# Editing a minibinder against a DUF600 family protein

Target, from unclassified Agarivorans: MDQNSVELLQKIFEIIDSDLSSKGFDYLRFEYSCLRWDGLGMKECSLTFHDDEGLHEDCSIEDHKIHFLFDDLHREMKDRGEDWKSCFIIFEQGKVKTRFGYEENPPPW

Starting binder, 72 residues: GRVEVEFNGELAPVEVEDPDLDVEVHNEFPTSVFVTLKKGNRRRTYQIPKAVVSSADDLAEIVRALIRRFLQ

A model of the two together, with the target as the first chain:
Amino acid sequence: MDQNSVELLQKIFEIIDSDLSSKGFDYLRFEYSCLRWDGLGMKECSLTFHDDEGLHEDCSIEDHKIHFLFDDLHREMKDRGEDWKSCFIIFEQGKVKTRFGYEENPPPW
Amino acid sequence: GRVEVEFNGELAPVEVEDPDLDVEVHNEFPTSVFVTLKKGNRRRTYQIPKAVVSSADDLAEIVRALIRRFLQ
Repeated sequence: MDQNSVELLQKIFEIIDSDLSSKGFDYLRFEYSCLRWDGLGMKECSLTFHDDEGLHEDCSIEDHKIHFLFDDLHREMKDRGEDWKSCFIIFEQGKVKTRFGYEENPPPW
Repeated sequence: GRVEVEFNGELAPVEVEDPDLDVEVHNEFPTSVFVTLKKGNRRRTYQIPKAVVSSADDLAEIVRALIRRFLQ
């Protein structure tokens, strides 16, 4: 993966980490997903995370900044032939992993 | 409850039959509308390009479709 894409993913991670930490969550694991519907021009993003108290899916974070960074990430990767339709950023055991899916997502309706 | 969505100065209602569902619509961004759906500990945020929205009524229908997906 090229350096620009790595930097964009790092920025996305930093926003998620900063928002969770600012709300007092000492998380052990999170997963942030981005699903694209290119025919509709739409995106869906969501966050789930675990701490000592269990699973959480409700955290008010600055999703609009993350959405625009995903637009930049997609443009950068598509220019290099990687037209992903889904992206998952997974933090676990102190490490960040990223997974991309290339199959079309079913529409929301 | 009831949420009013705004697009280009027009308003359209969206009936929210689930009392525990929170719907937020943010249209202050130049190219996109953001819709956040929250119920209990679930949260999803959708980016909708303004170019695909023709009216407040159209946006209301998109929001209804997103609610149906979210509640499934």

The target site includes a strand running through M42, K43, E44, C45 and S46, with W37 nearby. Around it lie a helix bearing D63, H64, H67 and F68, a loop containing E57 and D58, and a tail ending in P108 and W109. The binder's strand 5 pairs with the target strand.

All structures are computed, and every verdict on binding comes from a prediction, not a measurement. Each mutant is made from, and compared with, the best design so far. Edited residues are the binder's, and their contact partners are the target's.

## Mutant 1

Problem: K38 in strand 4 grazes D58, and L66 in helix 1 rests against M42 and P108. What does K38->S/L66->R do?

Solution: It is predicted to be severely damaging. No reliable bound structure emerges. Arginine probably suits the nonpolar patch poorly, though the serine may also contribute.

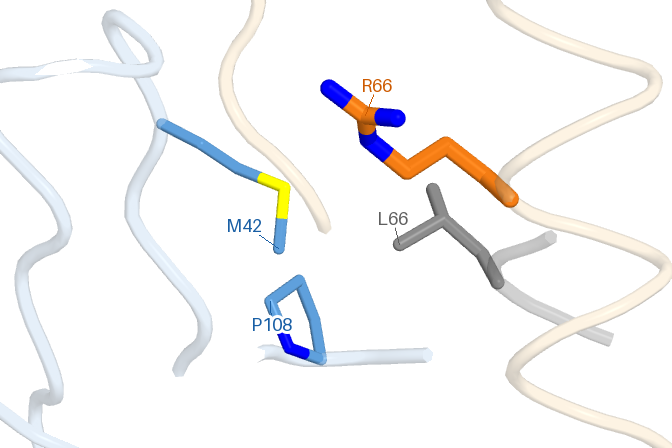
L66->R near M42 and P108, with the old side chain gray, the new one orange and target residues blue. The close-ups each come from a single predicted structure, whose polar contacts are dashed; a bond that most other predictions lack is treated as absent in the text.

## Mutant 2

Problem: Loop residue F29 touches H64 and F68, R44 in strand 5 lies against E44 and S46, and A65 in helix 1 meets W109. How does F29->Y/R44->M/A65->R fare?

Solution: The prediction is a damaging change. Those contacts persist and Y29 hydrogen-bonds to H64, but binder Y46 leaves W37. Losing that contact, or a positive charge near E44, may explain it.

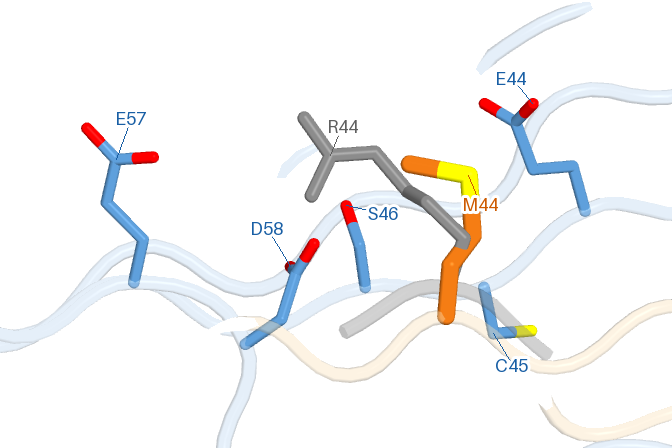
R44->M beside target E44, S46 and E57.

## Mutant 3

Problem: K38 only brushes D58. What follows from K38->R?

Solution: This edit is predicted to be advantageous and is carried forward. R38 forms a salt bridge with D58, probably helped by arginine's longer reach. Binder N41 and R43 also gain contacts with that target loop.

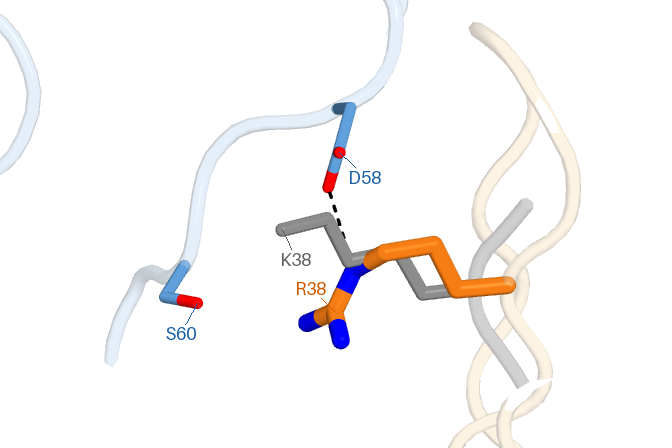
K38->R with target D58 and S60.

## Mutant 4

Problem: F34 in strand 4 sits against H64, H67 and F68. Q47 in strand 5 pairs with the K43 backbone, hydrogen-bonds to K43 and D71, and touches H67. What about F34->Y/Q47->P?

Solution: Together they are predicted to be severely damaging, and the binder cannot be placed reliably. Proline lacks the backbone NH used in strand pairing, a plausible cause, but tyrosine's effect is not isolated.

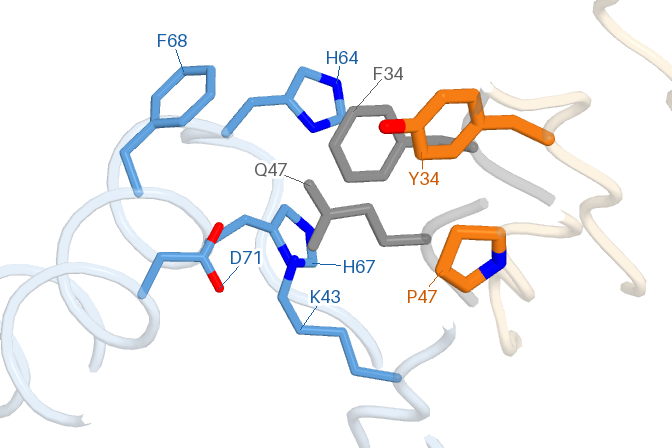
F34->Y/Q47->P near target K43, H64, H67 and F68.

## Mutant 5

Problem: Y46 in strand 5 lies against W37 and E44 and hydrogen-bonds to E44. What is the effect of Y46->F?

Solution: It is predicted to be damaging. The ring keeps both neighbors but loses the hydrogen bond, suggesting that the hydroxyl matters beside this carboxylate.

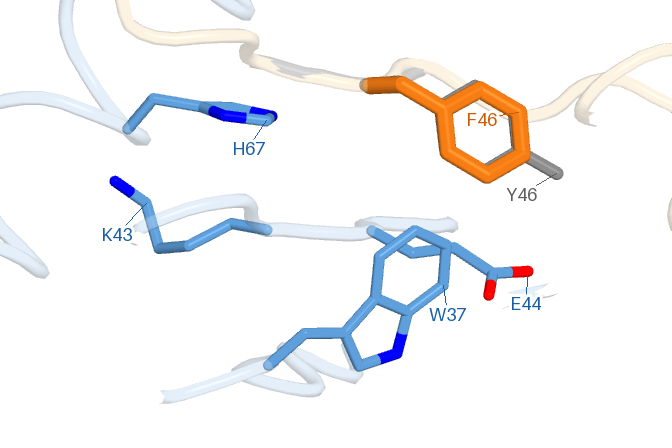
Y46->F beside target W37 and E44.

## Mutant 6

Problem: R38 bridges to D58, and loop residue N41 hydrogen-bonds to the E57 backbone. T45 in strand 5 pairs with C45 and hydrogen-bonds to D63. How does R38->H/N41->R/T45->N compare?

Solution: A damaging result is predicted. H38 scarcely reaches D58, R41 bonds to the L55 backbone instead, and N45 keeps only the strand pairing. Binder R43 also loses its D63 salt bridge, so weaker engagement of the target's acids is the likely cause.

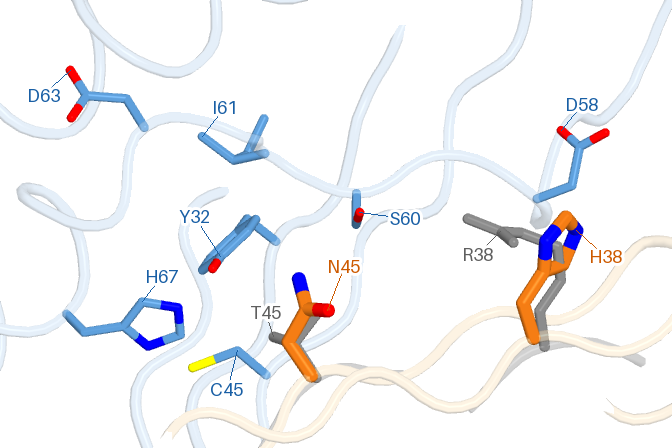
R38->H/T45->N near target C45, D58 and D63.

## Mutant 7

Problem: F29 now touches H64, N41 bonds to the E57 backbone, and Q47 contacts K43, H67 and D71. What does F29->E/N41->Q/Q47->S bring?

Solution: The combination is predicted to be advantageous and becomes the best design so far. E29 hydrogen-bonds to H64 and touches F68, while Q41 only skims the target. S47 keeps the strand pairing and trades the D71 hydrogen bond for one to H67. Bonding to the histidines may help, but no edit can claim the credit.

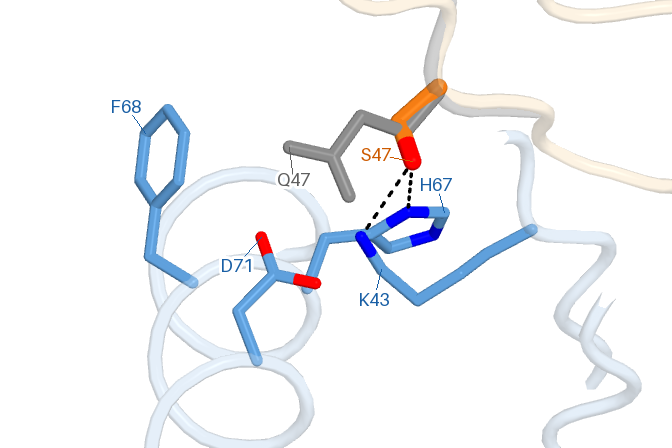
Q47->S among target K43, H67 and D71.

## Mutant 8

Problem: R44 contacts E44 and S46, and A65 contacts W109. What happens with R44->F/A65->P?

Solution: The pair is predicted to be damaging. Both keep their partners, but binder Y46 loses W37 and binder P49 loses M42. Proline may distort helix 1, or position 44 may favor a positive charge in these acidic surroundings.

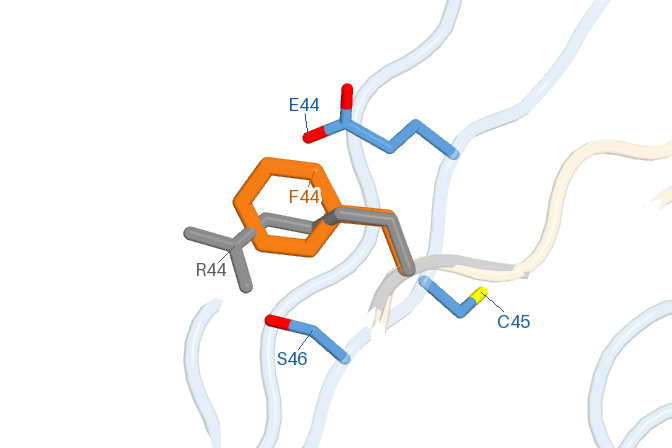
R44->F beside target E44 and S46.

## Mutant 9

Problem: Q41 skims L55, E57 and D58, Y46 engages W37 and E44, and L66 nestles among W37, M42 and P108. How does Q41->A/Y46->Q/L66->F do?

Solution: Prediction marks it as severely damaging. A41 touches H56. Q46 still hydrogen-bonds to E44 but leaves W37, and F66 exchanges its nonpolar partners for E44. Lost hydrophobic contact is a likely reason, along with a broken salt bridge from binder R38 to D58.

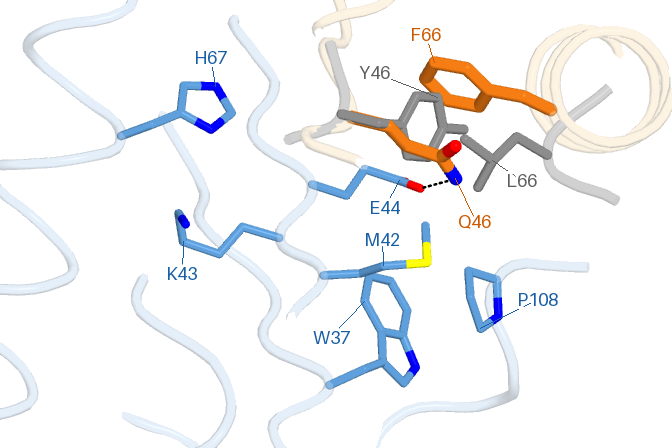
Y46->Q/L66->F near target W37, M42, E44 and P108.

## Mutant 10

Problem: F34 lies against H64, H67 and F68, while Q41 makes only glancing contact. What comes of F34->Q/Q41->M?

Solution: This mutant is predicted to be severely damaging, with no dependable bound arrangement. Removing a ring from an aromatic cluster seems the likelier cause, though the edits are not separated.

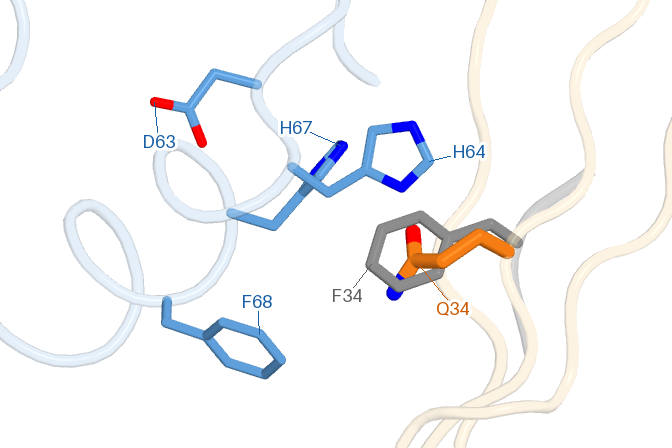
F34->Q facing target H64, H67 and F68.

## Mutant 11

Problem: T45 hydrogen-bonds to D63, and S47 to K43 and H67. R69 in helix 1 touches W37 and P108 and forms a salt bridge with E44. What does T45->N/S47->D/R69->K do?

Solution: The predicted effect is severely damaging. N45 loses D63, and K69 keeps its salt bridge but loses W37. D47 gains a salt bridge with K43, yet sits near the like-charged D71. Repulsion and lost contacts, including binder R38's with D58, probably outweigh that gain.

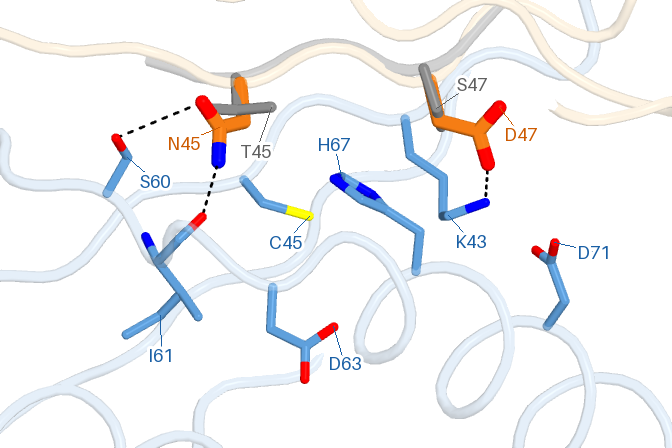
T45->N/S47->D near target K43, D63 and D71.

## Mutant 12

Problem: F34 contacts H64, H67 and F68. What is the result of F34->S?

Solution: On its own, this edit is predicted to be severely damaging. No credible complex is found. Serine presumably cannot fill the space against the target helix that the phenyl ring occupies.

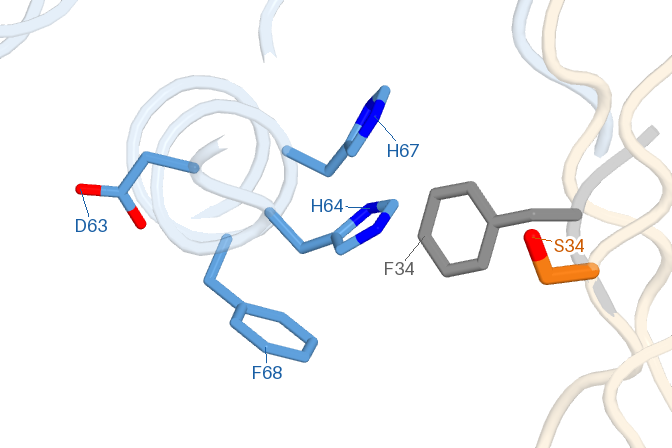
F34->S facing target H64, H67 and F68.

## Mutant 13

Problem: T45 pairs with C45 and hydrogen-bonds to D63, and loop residue V52 grazes L40. How does T45->S/V52->I fare?

Solution: The two are predicted to be advantageous, and both are kept. S45 retains threonine's bonds and adds one to H67, while the larger I52 settles against L40 and M42. Either the extra hydrogen bond or the fuller nonpolar contact could be responsible.

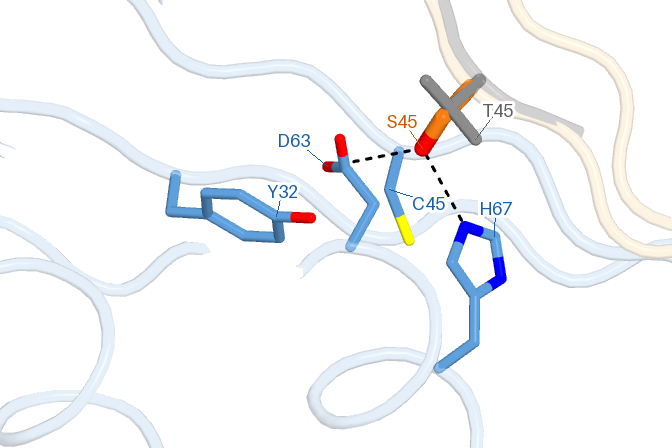
T45->S among target C45, D63 and H67.

## Mutant 14

Problem: R44 touches E44 and S46 and now forms a salt bridge with E57. What does R44->K do?

Solution: It is predicted to be tolerated, with little change, and is not adopted. K44 touches only E44, suggesting that the E57 bridge is dispensable, at least while the positive charge remains.

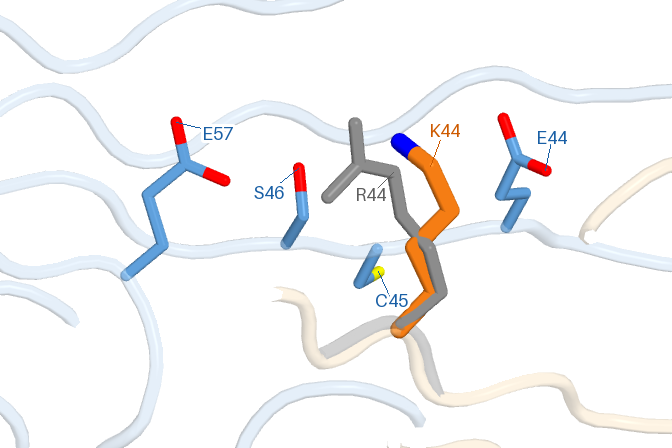
R44->K near target E44, S46 and E57.

## Mutant 15

Problem: H26 in strand 3 touches H64, and R44 contacts E44, S46 and E57. What about H26->D/R44->K?

Solution: The prediction is a tolerated, essentially neutral change, so the best design so far stands. D26 still touches H64, and K44 forms a salt bridge with E44. The H64 contact apparently does not require histidine.

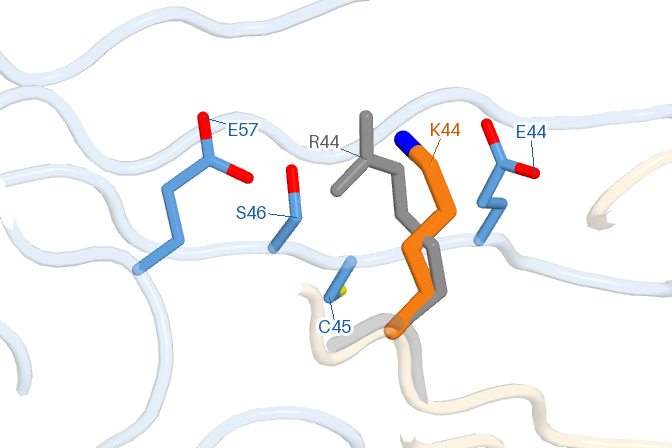
R44->K, made alongside H26->D, near target E44 and E57.

## Mutant 16

Problem: Y46 engages W37 and E44, S47 bonds to K43 and H67, and R69 contacts W37, E44 and P108. What follows from Y46->E/S47->D/R69->H?

Solution: These edits are predicted to be severely damaging. E46 lies near E44 and D47 near D71, probably creating repulsion despite D47's salt bridge with K43. H69 shifts toward P108 and W109, giving up W37 and E44.

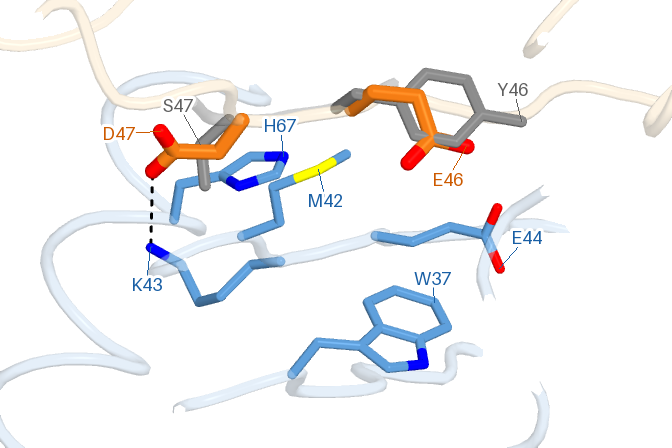
Y46->E/S47->D near target W37, K43 and E44.

## What this target wants from a binder

The best design overall is mutant 13, predicted to bind far better than the start, with a confidently modelled interface. It carries F29->E/K38->R/N41->Q/T45->S/Q47->S/V52->I.

Final binder: GRVEVEFNGELAPVEVEDPDLDVEVHNEEPTSVFVTLRKGQRRRSYSIPKAIVSSADDLAEIVRALIRRFLQ

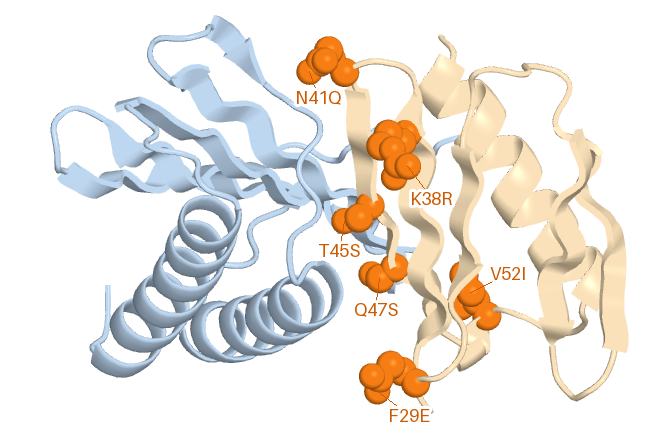
The final complex, with the target pale blue, the binder pale orange and side chains that differ from the start as orange spheres.

The predictions favor a binder strand paired with target K43 and C45. Single edits give the firmest guidance: phenylalanine at binder position 34 against target H64, H67 and F68, arginine at 38 reaching target D58, and tyrosine at 46 offering a ring to target W37 and a hydroxyl to target E44. Arginine and lysine serve about equally at 44.

Combined edits suggest, less certainly, small hydroxyl side chains at binder positions 45 and 47, isoleucine at 52 and leucine at 66 around target M42, and arginine at 69 spanning target W37 and E44.

The predictions disfavor replacing the binder's ring at 34 with a small polar group or removing the hydroxyl at 46. Acids at 46 or 47, asparagine at 45, proline at 47 or 65, and arginine or phenylalanine at 66 also look best avoided, although each appears only alongside other edits.